Side-chain edits to a nanobody against a VapC family toxin

The target is a type II toxin-antitoxin system VapC family toxin from an unclassified Daejeonella, possibly a single domain of it: MASKIFLDANVILEYFLKREKQNESRAIFLQIQEGLVRGFTTSSVVQACGYFLIKSVGKETTREILLNMLRYITIIDCGHETVVLALNSIISDPEDAIQYHSALVNNIEFYITFDEDLIKYSASHLPIMTPDKFLNS

The starting nanobody, numbered sequentially along its chain, is: QVQLQESGGGLVEAGGSLRLSCLGSGLKKLSNIFGWFRQAPGKEREFVASINWNFAKTNYADSVKGRFTISRDNAKNTVYLQMSSLKPEDTAVYYCAGGGYGSGAVWGQGTQVTVSS

A model of the two together, with the target as the first chain:
Amino acid sequence: MASKIFLDANVILEYFLKREKQNESRAIFLQIQEGLVRGFTTSSVVQACGYFLIKSVGKETTREILLNMLRYITIIDCGHETVVLALNSIISDPEDAIQYHSALVNNIEFYITFDEDLIKYSASHLPIMTPDKFLNS
Amino acid sequence: QVQLQESGGGLVEAGGSLRLSCLGSGLKKLSNIFGWFRQAPGKEREFVASINWNFAKTNYADSVKGRFTISRDNAKNTVYLQMSSLKPEDTAVYYCAGGGYGSGAVWGQGTQVTVSS
Repeated sequence: MASKIFLDANVILEYFLKREKQNESRAIFLQIQEGLVRGFTTSSVVQACGYFLIKSVGKETTREILLNMLRYITIIDCGHETVVLALNSIISDPEDAIQYHSALVNNIEFYITFDEDLIKYSASHLPIMTPDKFLNS
Repeated sequence: QVQLQESGGGLVEAGGSLRLSCLGSGLKKLSNIFGWFRQAPGKEREFVASINWNFAKTNYADSVKGRFTISRDNAKNTVYLQMSSLKPEDTAVYYCAGGGYGSGAVWGQGTQVTVSS
């Protein structure tokens, strides 16, 4: 299967809200849509994206955006044991810890984010990087 | 100005081998992700293999794992697909693709591979 990557909420929102770094997110989204990489996220990330999208474009448009995205981005699961493991890890922010460990147990190969604080926890078993770092040499 | 051109296709007996080449120009305008896809008559295009050159990472479709190898030769601006133990179900037009920035993937024109029994 194509390489598995995890998208954080900030990468997804950057694309749909056309924020400052939209072009970096767009490159990732287009490569997922073309099948060169496989994109994954969690239901909690979708919930967070929904909150901010509703405030910007309203409920109906948000639903359409998220449903369309989920045609090519897959939701991964995280169970009780993974949440406990995540909260005992060195990643201090609980949400970040849970997302990262969800990606780990689902054999994600690269964790994609704009969060510079999270990037400092990057490790060989699940590297954390920006869209540009992932796509560029 | 980015152009990809596949070659190396042809007719081969089952169990045989072929090496496909994807020669590119303007590759500096592409990301480090290259892939091979294939399309059999009446079927949708499907993923075969990919390489992320920046991280030396290769991925394969389950149907070709252990039989096909993707590689890249930077000196020749060429991405390869070494195919071995070929089966009639590998018969398809094979396309190479390079990941673009903001414009989607760049695709070659395709090369026909036909595997006879």

All structures and binding effects described here are computed predictions, and none has been measured.

The first trial is Asn32Gln/Tyr101Trp. The binder's Asn32, in CDR1, hydrogen-bonds to the backbone of target Leu135 and Asn136, and its Tyr101, in CDR3, packs against and hydrogen-bonds to Asn136. Compared with the parent sequence, the pair produces much looser predicted binding. No reliable pose emerges. Both replacements are larger and may disturb these closely spaced bonds.

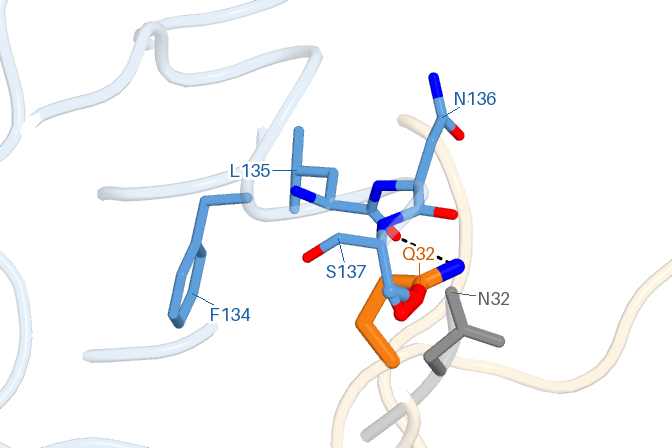
Asn32Gln beside target Leu135 and Asn136, with the old side chain gray, the new one orange and target residues blue. Here and below, any dashes link polar atoms that lie close in one sampled model; only those that persist from model to model count as bonds in the text.

Asn54Arg changes a CDR2 residue that bonds to the backbone of target Asn136 and packs on Ser137. The edit is predicted to benefit binding and joins the parent sequence. Arginine keeps both contacts and also lies against target Lys133, while binder Asn32 gains a bond to the Ser137 backbone. The added contacts apparently outweigh the proximity of two positive charges.

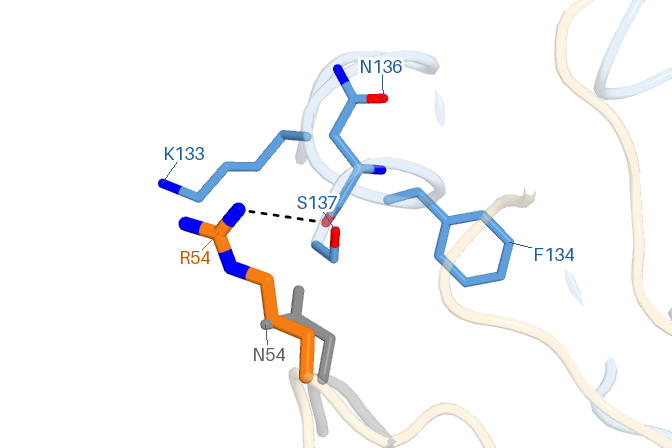
Asn54Arg with target Lys133, Asn136 and Ser137.

In Phe55Ser/Gly99Glu, the CDR2 phenylalanine sits against target Phe110, Met129 and Phe134, and the CDR3 glycine grazes target Gln31 and Leu36. Incorporating both is expected to reduce affinity sharply. The complex has no dependable geometry. Stripping a ring from a hydrophobic patch and adding a charge beside a leucine could each be responsible.

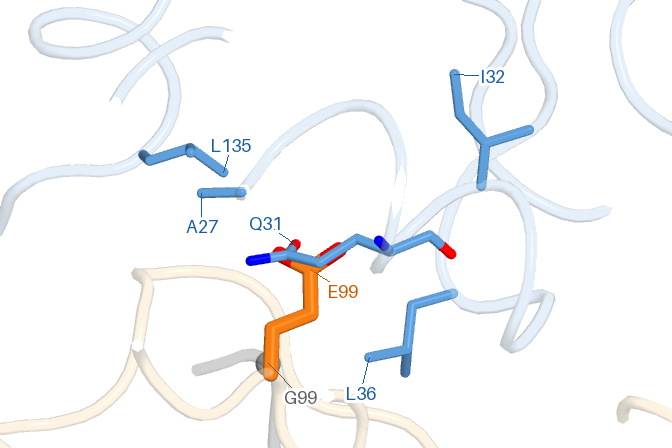
Gly99Glu, laid onto the earlier pose, near target Gln31 and Leu36.

Ile33Leu/Phe34Val alters two CDR1 neighbors: Ile33 packs on target Leu36 and Phe134, while Phe34 only brushes Leu36. Predicted binding goes down steeply, with no convincing pose. Both positions remain hydrophobic, so shape is the likelier problem, either at the interface or within the nanobody.

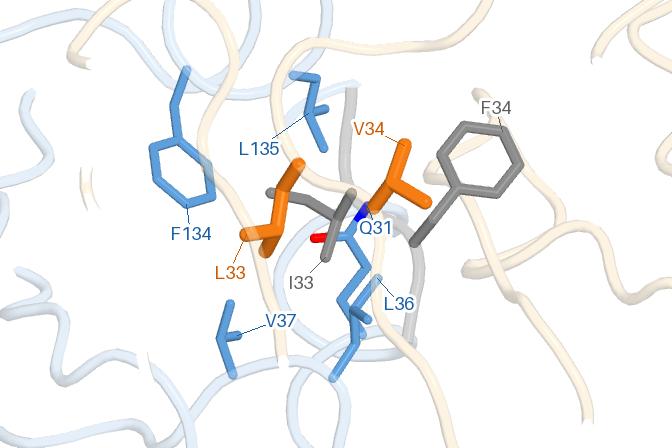
Ile33Leu/Phe34Val with target Leu36, Val37 and Phe134.

Ile33Val alone shortens the side chain that meets target Leu36 and Phe134. Against the parent sequence it gives far looser modelled binding, and the placement becomes uncertain. Valine keeps the beta branch but has one carbon fewer, suggesting that isoleucine's full reach matters.

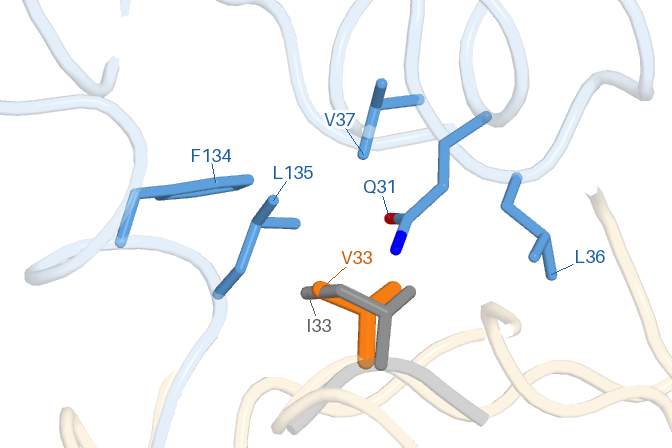
Ile33Val with target Leu36, Val37 and Phe134.

Next is Trp53Asn/Gly102Ser. The CDR2 tryptophan scarcely reaches target Ser137, and the CDR3 glycine makes a backbone hydrogen bond to target Arg26. The pair is predicted to be strongly beneficial, and both edits are carried forward. Asn53 makes no persistent contact, and Ser102 keeps the Arg26 bond. Elsewhere, binder Ile33 now reaches target Val37 and Tyr101 bonds to the Leu135 backbone, although Asn32 loses its bond to Ser137. The loops may settle better without the bulky tryptophan or the flexible glycine, but neither edit can be credited alone.

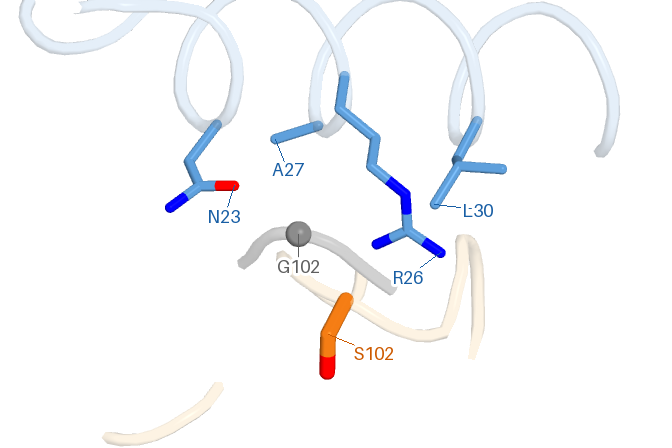
Gly102Ser with target Arg26, Ala27 and Leu30.

Ile33Phe/Gly100Phe replaces the isoleucine now nestled against target Leu36, Val37 and Phe134, along with a CDR3 glycine whose backbone bonds to target Gln31. Incorporating the two rings should, by prediction, greatly reduce affinity. No trustworthy pose is found, plausibly because one or both sites lack the room.

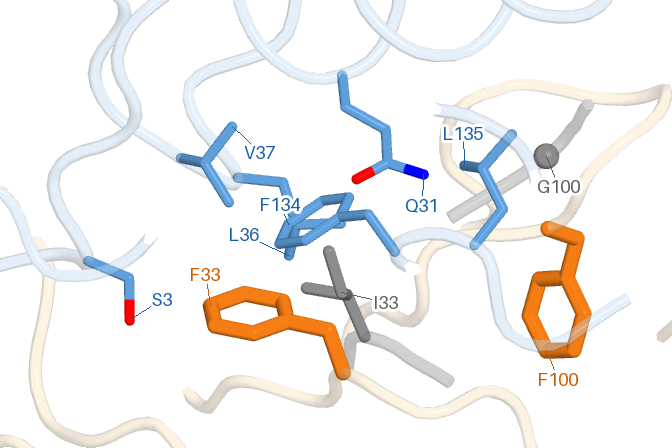
Ile33Phe/Gly100Phe with target Gln31, Leu36, Val37 and Phe134.

Ile33Asp puts a carboxylate in place of the side chain touching those same three hydrophobic target residues. Computed binding falls a long way, and the binder finds no settled position. A charge here would probably shed water without gaining a partner.

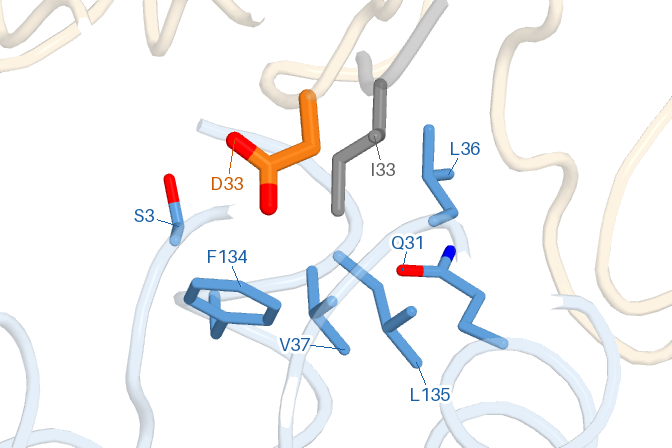
Ile33Asp with target Leu36, Val37 and Phe134.

Ala105Tyr enlarges a CDR3 residue whose methyl group rests on target Glu34. Relative to the parent sequence, it produces much looser predicted binding. The pose is unresolved, and a likely explanation is that a ring cannot fit so near the target helix.

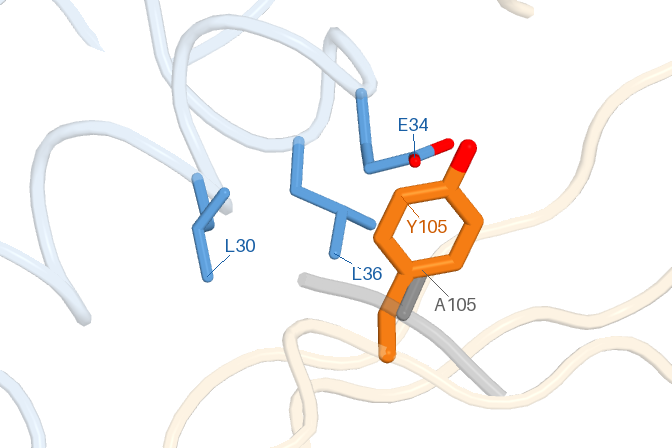
Ala105Tyr, laid onto the earlier pose, near target Leu30, Glu34 and Leu36.

Gly99Leu adds a side chain where the binder lightly touches target Gln31 and Leu36. It is predicted to be highly detrimental, leaving no credible pose. Light contact evidently need not mean spare room, and CDR3 may also rely on glycine's backbone freedom.

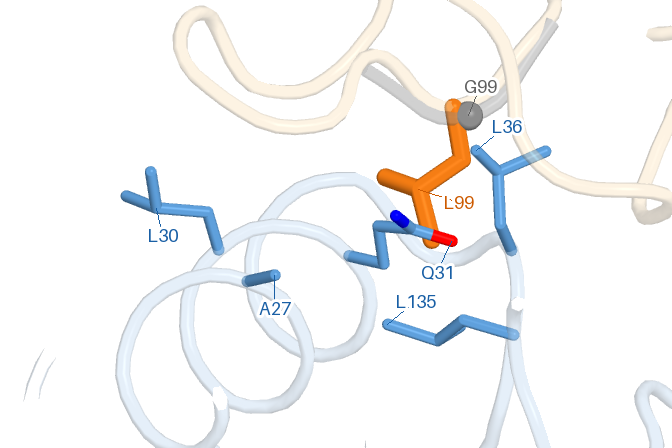
Gly99Leu, laid onto the earlier pose, near target Gln31 and Leu36.

Ser31Ile/Tyr101Phe removes two hydroxyls. Ser31, in CDR1, bonds to target Gln31 and packs on Leu135. Tyr101 lies on target Ala27 and Leu135 and bonds to Asn136 and the Leu135 backbone. Incorporating the pair is expected to cut affinity heavily. Ile31 merely skims target Ser137, and Phe101 hardly meets Ala27. Binder Asn32 loses its bonds to Leu135 and Asn136 and picks up Gln31. Despite a few new contacts elsewhere, the binder seems to have slipped without one or both hydroxyls.

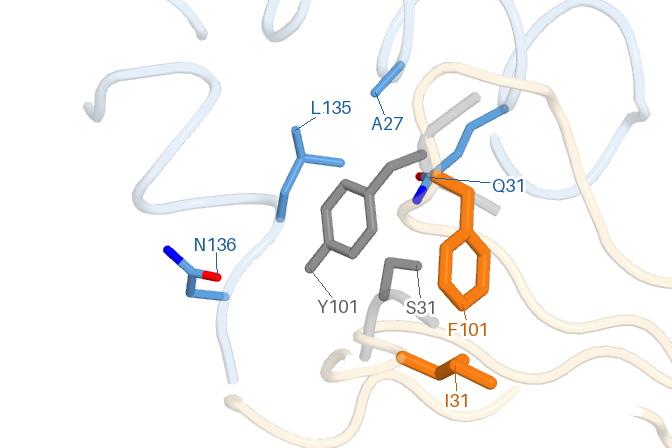
Ser31Ile/Tyr101Phe with target Ala27, Gln31, Leu135 and Asn136.

Arg54Leu replaces the residue that lies along target Lys133 and bonds to the Asn136 backbone. Modelled binding goes down substantially. Leucine packs on target Phe110 and Met129 instead, and binder Tyr101 also loses its bond to Asn136. Asparagine and arginine can both donate a hydrogen bond from position 54, which appears to be worth more than extra hydrophobic contact or relief of the like charges.

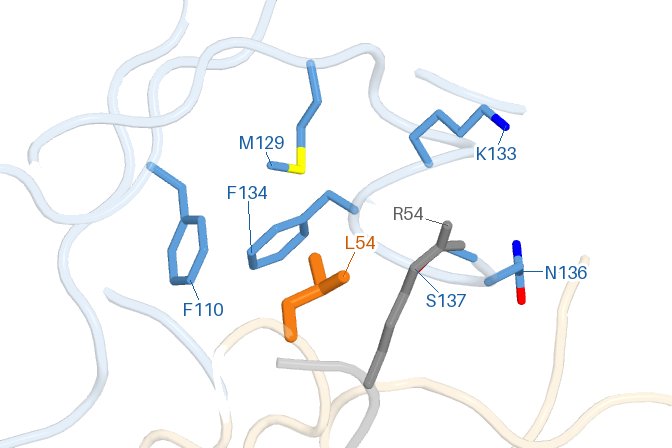
Arg54Leu with target Phe110, Met129, Lys133 and Asn136.

Asn32Tyr changes a binder residue that now bonds to the backbone of target Phe134, Leu135 and Asn136 and packs along Leu135 to Ser137. Compared with the parent sequence, it gives far looser computed binding and no well-defined complex. A long ring probably cannot reproduce the compact amide's fit against the target's C-terminus.

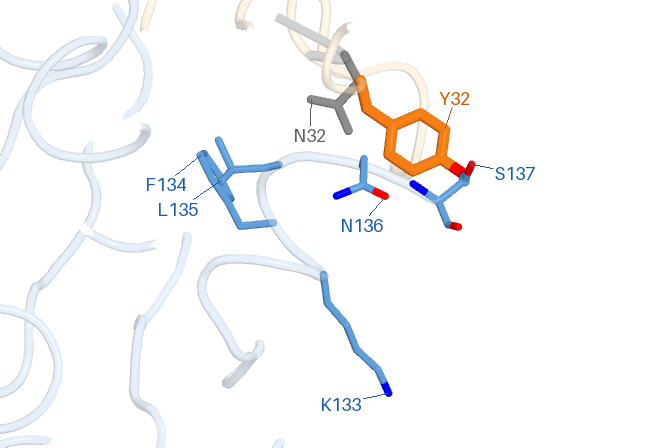
Asn32Tyr with target Phe134 through Ser137.

Ser50Asn/Ser102Gly enlarges a CDR2 serine in marginal contact with target Ala2, Ser3 and Leu36, and restores glycine where the binder backbone bonds to target Arg26. This is predicted to be very detrimental, and the pose is lost. Crowding at 50 or renewed flexibility at 102 could explain it, so the value of Ser102 itself remains open.

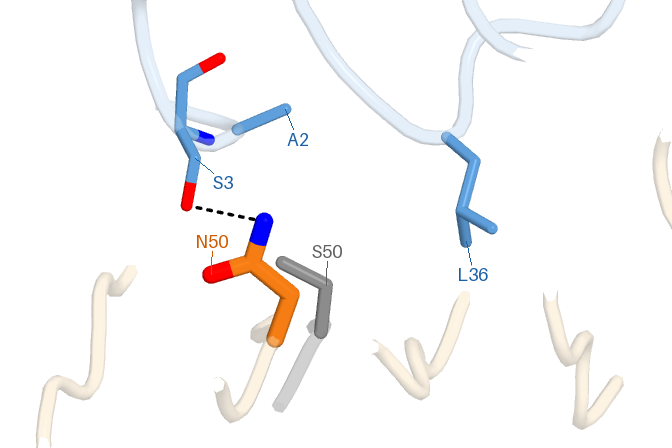
Ser50Asn with target Ala2, Ser3 and Leu36.

Ile33Val is tried on the current parent sequence, where isoleucine touches target Val37 as well as Leu36 and Phe134. Incorporating it is expected to reduce affinity, though less severely than before. Valine holds Leu36 and Phe134 but falls short of Val37. Binder Asn32 and Asn52 gain bonds to the target backbone, while Tyr101 loses its bond to Leu135. The missing carbon again seems to leave the patch underfilled.

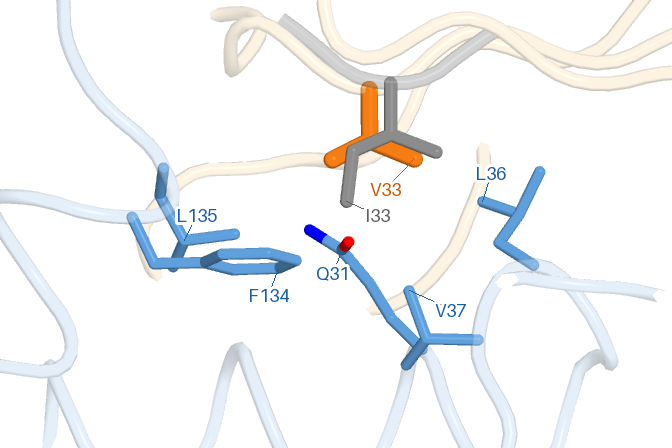
Ile33Val with target Leu36, Val37 and Phe134.

Arg54Gln/Gly99Phe alters the arginine that contacts target Lys133 and Asn136 and the glycine beside target Gln31 and Leu36. Predicted binding drops greatly, without a reliable pose. Glutamine can still donate a hydrogen bond, and leucine alone was poorly tolerated at 99, so the ring is the stronger suspect, though this is not isolated.

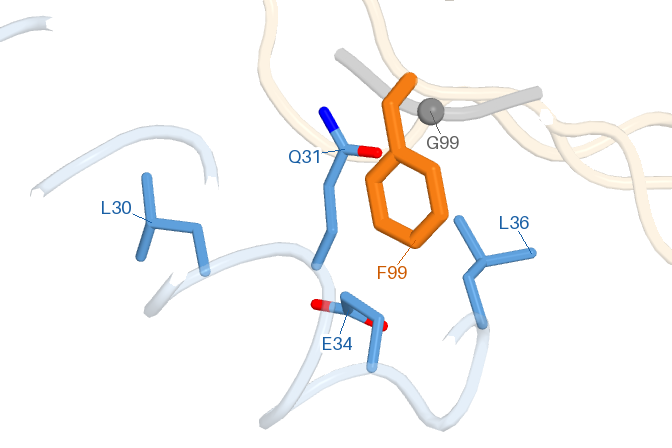
Gly99Phe, laid onto the earlier pose, near target Gln31, Glu34 and Leu36.

Asn32His/Tyr101Asn changes two binder residues that both hydrogen-bond to target Leu135 and Asn136. Set against the parent sequence, it produces much looser predicted binding, and no consistent placement emerges. Both replacements are polar, which suggests that these bonds also need the right length and geometry.

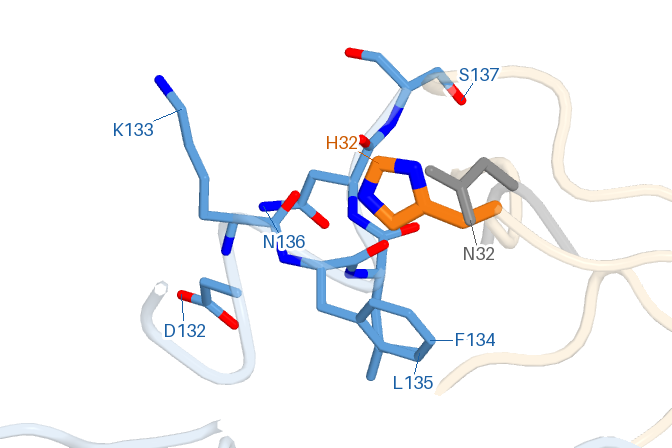
Asn32His, laid onto the earlier pose, near target Phe134 through Ser137.

The best design overall carries Trp53Asn/Asn54Arg/Gly102Ser. It is predicted to bind far better than the starting nanobody, with moderate confidence in the modelled interface. Its sequence is: QVQLQESGGGLVEAGGSLRLSCLGSGLKKLSNIFGWFRQAPGKEREFVASINNRFAKTNYADSVKGRFTISRDNAKNTVYLQMSSLKPEDTAVYYCAGGGYSSGAVWGQGTQVTVSS

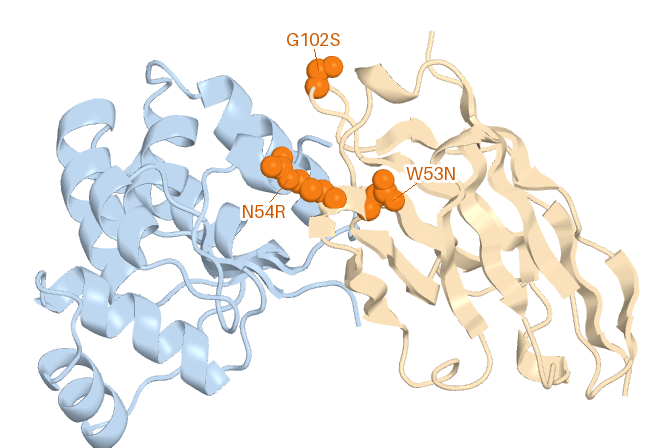
The final complex, with the target pale blue, the binder pale orange and side chains that differ from the start as orange spheres.

The predictions favor a binder that grips the target's C-terminus with precisely placed polar groups: a compact amide at 32, tyrosine at 101 and a hydrogen-bond donor at 54, where arginine did best. Serine at 31 and the backbone at 100 hold target Gln31, and the backbone at 102 holds Arg26. Beside this network, the target's Leu36, Val37 and Phe134 favor isoleucine at 33, and its Phe110, Met129 and Phe134 accommodate a ring at 55. Binder Phe37, Phe47, Lys57, Asn59 and Tyr60 complete the interface, though they were never varied. Asn53 and Ser102 are best kept together, and the roles of 31, 55, 100 and 101 likewise rest on paired edits. The predictions argue against bulk at 32, 99 or 105, shortening or charging 33, and trading hydrogen bonds near target Asn136 for hydrophobic contact.